# Mutating a nanobody against mutator protein MutT4

The target was the bacterial mutator protein MutT4.

Target sequence: MRREFSAGGVVIKDGKLLMIKVKTLSGKFVWTFPKGHIEKGETKELAAIREVEEETGVKAKIRDFIGDFTYYFKDRDGVVVKKTVYWYLMEPEDSFEPKISDEIVDVRWVYFKEAEQMVSYDSDKKILSIIRAKFINQSEKNET

Starting nanobody, numbered sequentially along the chain: EVQLVESGGGLVQAGGSLRLSCVASGITFDKGHNAWYRQPPGNERDWVATIHGGSTIYADSVKGRFTVSRDNAKNTLYLQMNSLEPEDTATYYCWDWSRFIWGQGTLVTVSS

Backbone model:
């Protein structure tokens, strides 16, 4: 069994989320959040910032830690991989238009309701539910 | 019922220090994923610091001046604020990521 560690960002501005479109190993296209492997000597926070910029062209700053999610998959050689992804809430430093990179098919700012209909991965659905809970409680004040 | 109650705010001169407390009732800080936020007058609520297990992370504007900590025996989250500046004037809120609840807030006023 091999272990992998990645960090990613949920970048929010004006009710919109920054999402990327990627091609899966099966050849299907999915919408997800930007993330990538944490490099040797790199903090989780720096990795999240770097991967968001590399995959979307957007420079973002951290606005909180959302949580970490662990899942298992088999790689091309049939080896079981235990992968942990650290997710950060972020805000763009500038109002940049996102730019497509070589590895990413599309990049868009997407309203929250649309993002909920677009995501395929269970972890992304969970991330959206957590952010919805925070957004609602922030709007409704802390009352019963 | 579940509540978070902040205390320790007040009026302080620039360069001074304050320690804020957030006491949980109806739950324990058992997962240890908590944050401090602040809302300056006329502005949106802004992130200050987060503690998750034994790890801490801070907004750039407060790094080196503020320290978040937790005392599990007292079920209390702390924010130690040193070298306070007028820009730190805000209502400070405790946030719990496990239950998605805010505290009532405690006002900090930093005068020049």
């Amino acid at each position: 069994m091999r272990r992998e560690f990645s960090a990613g960002g949920v970048v929010i501005k004006d009710g919109k989320l920054l999402m990327i479109k990627v091609k899966t190993l099966s050849g299907k296209f999915v919408w997800t959040f930007p993330k990538g492997h944490i490099e040797k000597g790199e903090t989780k926070e720096l990795a999240a910032i770097r991967e968001v910029e590399e995959e979307t062209g957007v420079k973002a700053k951290i606005r909180d830690f959302i949580g970490d999610f662990t899942y298992y998959f088999k790689d091309r050689d049939g080896v079981v991989v235990k992968k942990t992804v650290y997710w950060y809430l972020m805000e763009p430093e500038d109002s940049f238009e996102p730019k497509i990179s070589d590895e990413i098919v599309d990049v868009r700012w997407v309203y929250f309701k649309e993002a909920e209909q677009m995501v395929s991965y269970d972890s992304d659905k969970k991330i959206l539910s957590i952010i919805r809970a925070k957004f609602i409680n922030q709007s409704e004040k802390n009352e019963t | 019922e579940v509540q978070l109650v902040e205390s320790g705010g007040g009026l302080v001169q620039a360069g001074g220090s304050l320690r804020l407390s957030c006491v949980a009732s109806g739950i324990t800080f058992d997962k240890g994923h908590n944050a401090w936020y602040r809302q300056p007058p006329g502005n949106e609520r802004d992130w200050v610091a987060t503690i998750h297990g034994g790890s801490t992370i801070y907004a750039d504007s407060v790094k080196g001046r503020f320290t978040v900590s937790r005392d599990n025996a007292k079920n209390t989250l702390y924010l130690q604020m040193n070298s306070l500046e007028p820009e730190d004037t805000a209502t400070y809120y405790c946030w719990d990521w496990s239950r998605f609840i805010w505290g009532q807030g405690t006002l900090v006023t930093v005068s020049s």

All structures and binding outcomes here were computational predictions, and none was measured.

## Trp97His and Phe100Lys

In the nanobody's CDR3, Trp97 hydrogen-bonded to target Asp64 and lay against Ile130 and Lys134, while Phe100 rested on target Ile130 and Ala133. With histidine and lysine in their places, the mutant was a far poorer predicted binder than the starting design, which remained the template. No reliable complex was modelled. Lost hydrophobic contact was a likely cause, although the pair alone could not show which mutation mattered.

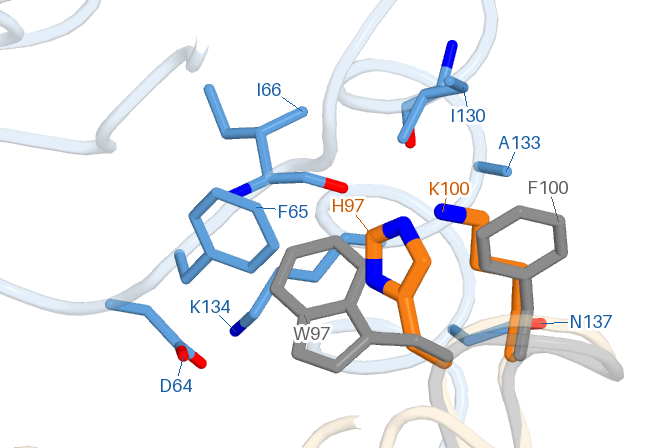
Trp97His and Phe100Lys laid onto the template pose near target Asp64, Ile130 and Ala133, with old side chains gray, new ones orange and target residues blue. These views use one predicted model apiece and draw its polar contacts as dashes; some don't hold up in repeat predictions, and the text doesn't count them.

## Phe100Lys

This mutant changed only the nanobody's Phe100, whose ring touched target Ile130 and Ala133 and whose backbone hydrogen-bonded to Asn137. It too was a far poorer predicted binder. It had no dependable binding pose, probably because a charged side chain was ill suited to this nonpolar patch of the target helix.

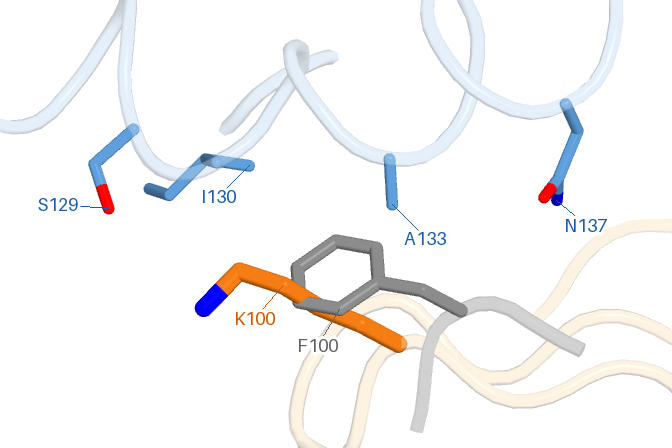
Phe100Lys beside target Ile130, Ala133 and Asn137.

## Phe100Leu

Leucine replaced the same nanobody ring over target Ile130 and Ala133. The result was a better predicted binder, and it became the template. Leu100 kept those contacts and the backbone bond to target Asn137. Nearby, the nanobody's Trp97 gained contact with target Phe65 and Ile66, along with a hydrogen bond to the Phe65 backbone. A smaller hydrophobic residue may have let the loop settle closer to the target strand.

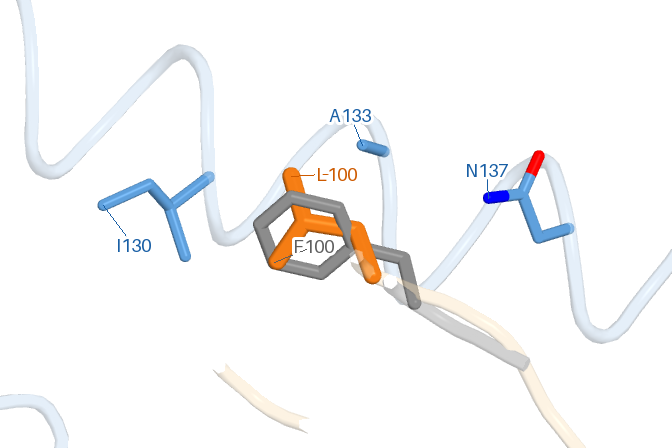
Phe100Leu with target Ile130, Ala133 and Asn137.

## Trp95Phe and Leu100Ile

In the template, Trp95 leaned on target Lys134, and Leu100 covered target Ile130 and Ala133. Changing them to phenylalanine and isoleucine gave a better predicted binder, so both mutations were carried forward.

Phe95 still met target Lys134. Ile100 now touched target Ala133 and Lys134 and retained the backbone bond to Asn137, while the nanobody's Trp97 lost its bond to the target Phe65 backbone. The more compact side chains may have fitted the helix better, but the contacts did not clearly explain the gain, and neither mutation could be credited alone.

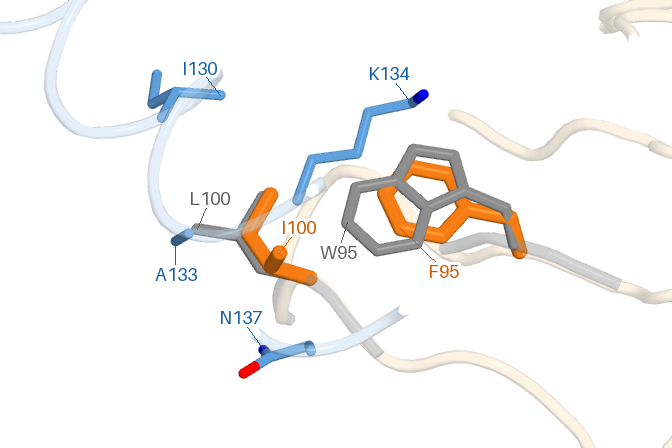
Trp95Phe and Leu100Ile near target Ile130, Ala133, Lys134 and Asn137.

## His33Tyr and His52Arg

The nanobody's His33, in CDR1, hydrogen-bonded to the backbone of target Phe65 and touched Phe65 and Ile66. Its CDR2 neighbour His52 also touched Phe65. Tyrosine and arginine at these positions made a much poorer predicted binder than the template. The mutant could not be placed reliably, perhaps because the larger side chains crowded the target strand.

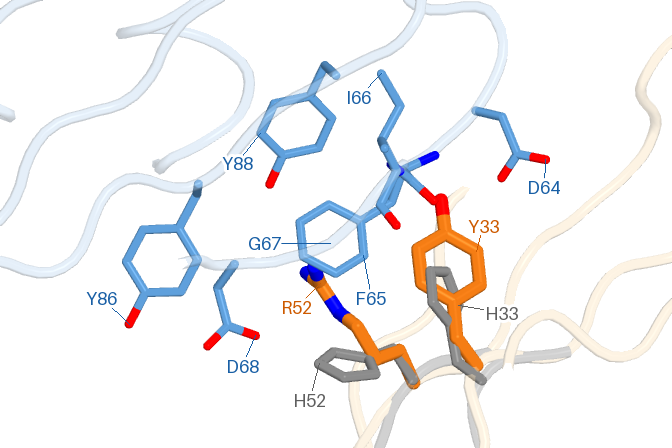
His33Tyr and His52Arg laid onto the template pose near target Phe65, Ile66 and Asp68.

## Ile57Phe

Ile57, in the nanobody's CDR2, sat against target Glu45 and Phe65. With phenylalanine there, the design was a far poorer predicted binder. No convincing complex emerged, which suggested that the site had too little room for a rigid aromatic ring, even a hydrophobic one.

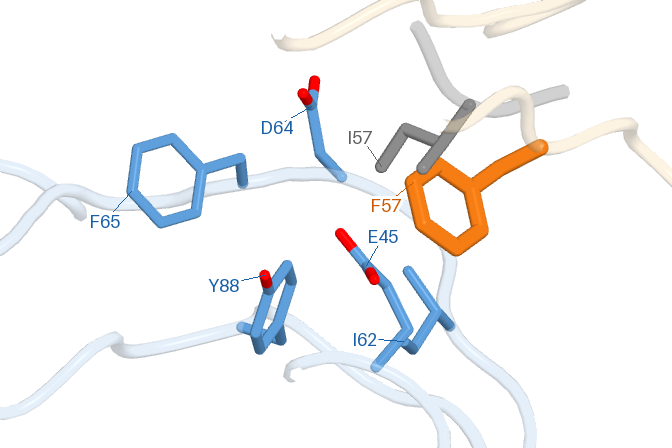
Ile57Phe among target Glu45, Ile62, Phe65 and Tyr88.

## Ala35Ser and Trp97Phe

The nanobody's Ala35, in CDR1, only grazed target Asp64. Its Trp97 hydrogen-bonded to that aspartate and spanned target Phe65 and Ile66 on the strand and Ile130 and Lys134 on the helix. The serine and phenylalanine mutant proved a much poorer predicted binder, with no trustworthy pose. Phenylalanine lacks both the reach of tryptophan and its ring NH donor, a plausible cause, though the serine could have contributed.

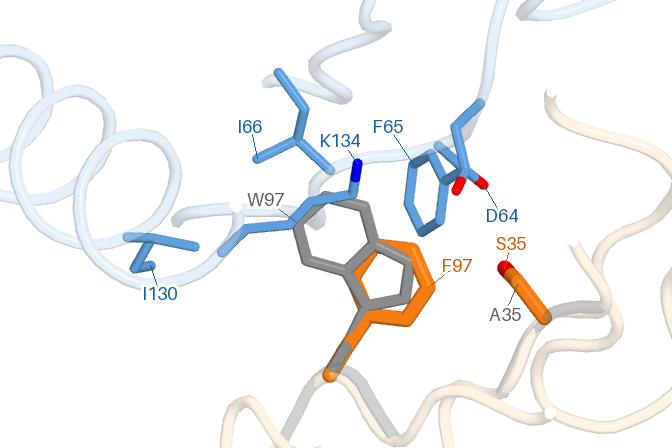
Ala35Ser and Trp97Phe laid onto the template pose near target Asp64, Ile66 and Lys134.

## Thr50Ser and Trp97Arg

Both Thr50, in the nanobody's CDR2, and Trp97 hydrogen-bonded to target Asp64. Replacing them with serine and arginine produced a far poorer predicted binder. Its position on the target was uncertain. Arginine can pair with aspartate, but it probably could not replace the broad indole surface between strand and helix. The effect of removing the threonine methyl group was not isolated.

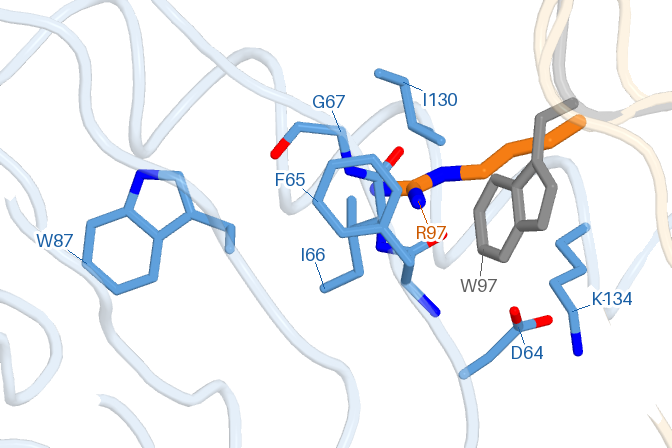
Trp97Arg laid onto the template pose near target Asp64, Ile130 and Lys134.

## Thr50Arg

Here arginine replaced the nanobody's Thr50, a hydrogen-bond partner of target Asp64. This was also a far poorer predicted binder, and no reliable contacts could be assigned. Despite its complementary charge, arginine was probably too long for a position where threonine already reached the target.

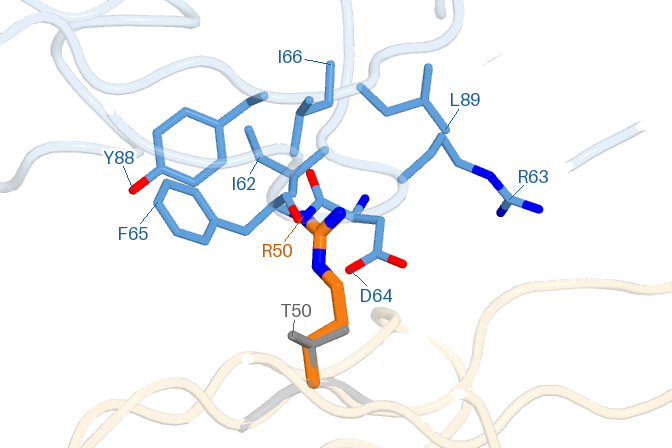
Thr50Arg laid onto the template pose near target Arg63, Asp64 and Phe65.

## His33Tyr

The nanobody's His33, which bonded to the target Phe65 backbone and touched Ile66, was mutated without His52. Tyrosine alone was enough to make a much poorer predicted binder. The complex was again uncertain. Tyrosine's hydroxyl lies farther out than histidine's ring nitrogens, so it probably could not make the same bond without displacing the nanobody.

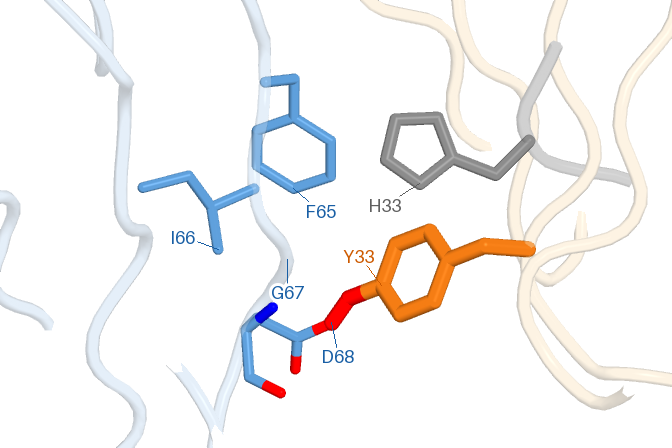
His33Tyr beside target Phe65, Ile66, Gly67 and Asp68.

## Ile57Leu

The nanobody's Ile57, against target Glu45 and Phe65, was exchanged for its isomer leucine. The mutant was a comparable predicted binder, and the template kept isoleucine. Leu57 touched target Glu45 and Tyr88, and elsewhere the nanobody's Arg45 lost a hydrogen bond to target Asn142. Different branching seemed tolerable when size and hydrophobicity were preserved.

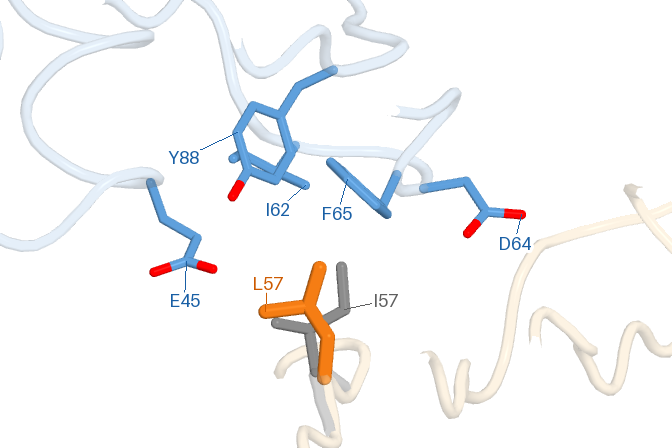
Ile57Leu with target Glu45, Phe65 and Tyr88.

## Ile57Asn and Ile100His

Polar residues replaced two nanobody isoleucines: Ile57, by target Glu45 and Phe65, and Ile100, by target Ala133 and Lys134. A far poorer predicted binder resulted. It adopted a different pose, in which Asn57 hydrogen-bonded to target Asp64 and touched Phe65, while His100 bonded to target Glu91. The new polar bonds apparently did not make up for the original hydrophobic contacts, though the two mutations' shares were unclear.

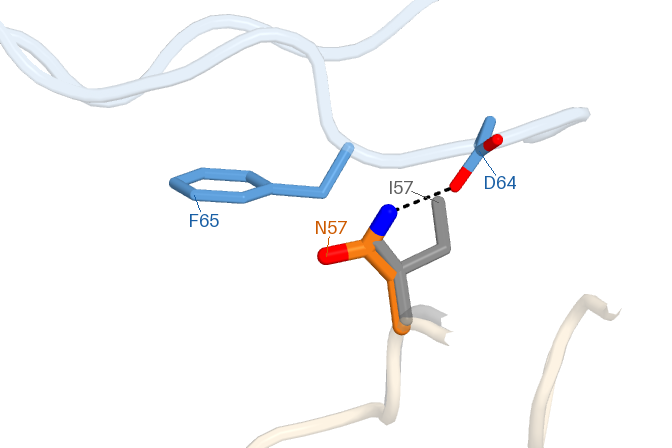
Ile57Asn near target Asp64 and Phe65, with the template laid onto the new pose.

## Ile100Thr

The nanobody's Ile100 lay on target Ala133 and Lys134, with its backbone bonded to Asn137. Threonine turned the design into a much poorer predicted binder, without a credible pose. Both residues are beta-branched, so the loss pointed to a need for nonpolar bulk that branching alone did not satisfy.

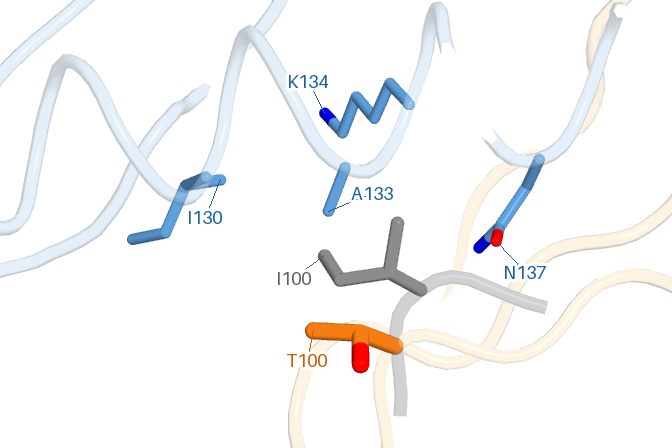
Ile100Thr beside target Ala133, Lys134 and Asn137.

## Ile100Lys

Lysine was next placed at nanobody position 100, where isoleucine had met target Ala133 and Lys134. As in the starting design, it gave a far poorer predicted binder and no dependable complex. The likely trouble was a positive charge on a nonpolar patch, possibly worsened by the nearby target Lys134.

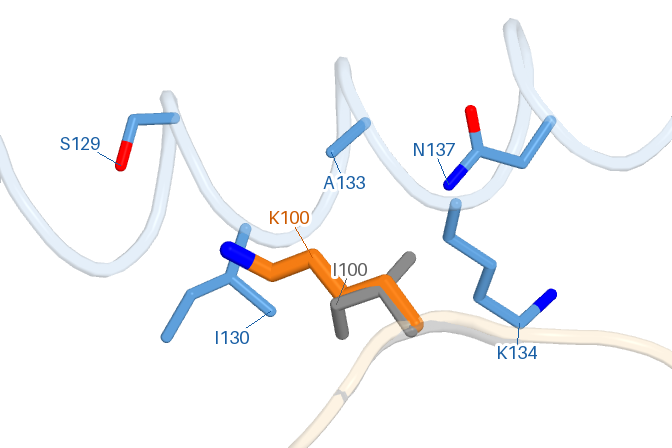
Ile100Lys laid onto the template pose near target Ile130, Ala133 and Lys134.

## Phe95Leu and Trp97Gln

In the nanobody's CDR3, Phe95 touched target Lys134, and Trp97 bridged the target strand and helix while bonding to Asp64. The mutant carrying leucine and glutamine was a much poorer predicted binder. It could not be positioned with confidence. Glutamine can still donate hydrogen bonds, so lost aromatic surface at one or both positions was a reasonable explanation.

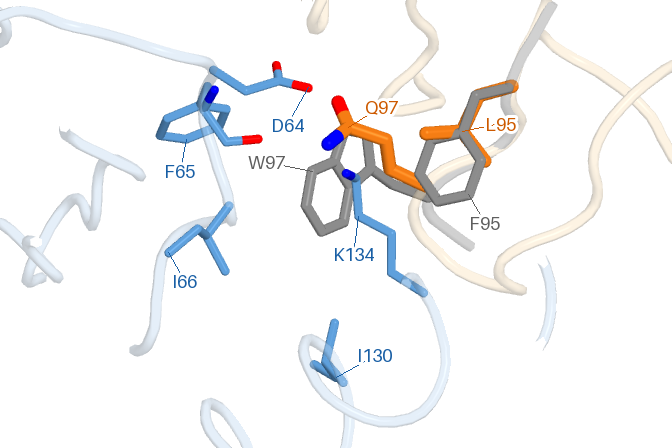
Phe95Leu and Trp97Gln laid onto the template pose near target Asp64, Ile130 and Lys134.

## Ile57Ala

Alanine shortened the nanobody side chain that had reached target Glu45 and Phe65. Compared with the template, this was a far poorer predicted binder, and its pose was unresolved. A methyl group probably left the site underfilled. Together with the phenylalanine and leucine results, this suggested a narrow preference for a medium-sized aliphatic residue.

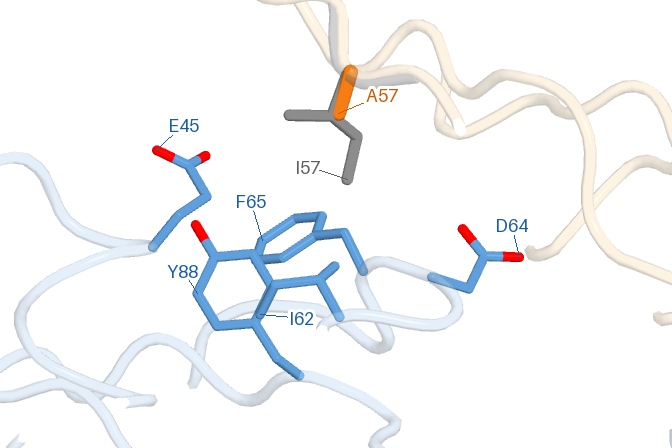
Ile57Ala laid onto the template pose near target Glu45, Phe65 and Tyr88.

## The final template: Trp95Phe and Phe100Ile

The best design came from the fourth mutant and differed from the start by Trp95Phe and Phe100Ile. It was a far better predicted binder than the starting nanobody, and its interface was modelled with confidence.

Final sequence: EVQLVESGGGLVQAGGSLRLSCVASGITFDKGHNAWYRQPPGNERDWVATIHGGSTIYADSVKGRFTVSRDNAKNTLYLQMNSLEPEDTATYYCFDWSRIIWGQGTLVTVSS

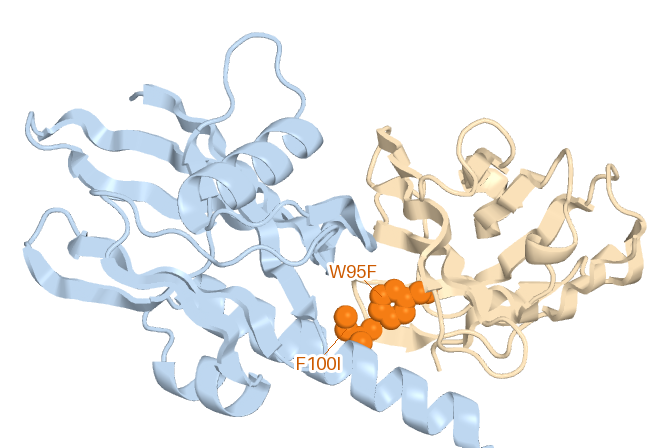
The final complex, with the target pale blue, the nanobody pale orange and the Trp95Phe and Phe100Ile side chains as orange spheres.

## What the predictions favored against MutT4

The predictions favored a nanobody that engaged both the target strand from Ile62 to Ile66 and the helix around Lys134. Target Asp64 was the polar centre, hydrogen-bonded by the nanobody's Tyr37, Trp47, Thr50 and Trp97. Framework Asp46 formed a salt bridge with target Arg63, and framework Arg45 and Trp102 met the helix, although no framework position was tested by mutation.

Along the strand, the favored nanobody residues were histidine at 33 for its bond to the target backbone, a short hydrogen-bonding threonine at 50, and isoleucine or leucine at 57. Against the helix, they were leucine or isoleucine at 100, with the best result pairing Ile100 and Phe95. The nanobody's Trp97 linked the two surfaces and appeared worth keeping, though it was only ever replaced alongside another mutation.

The predictions disfavored lysine or threonine at nanobody position 100, tyrosine at 33, arginine at 50, and either an aromatic ring or alanine at 57. Adding arginine near target Asp64 did not help in either mutant that carried it. The predicted gains came from modestly reshaping hydrophobic CDR3 side chains while leaving the polar network in place.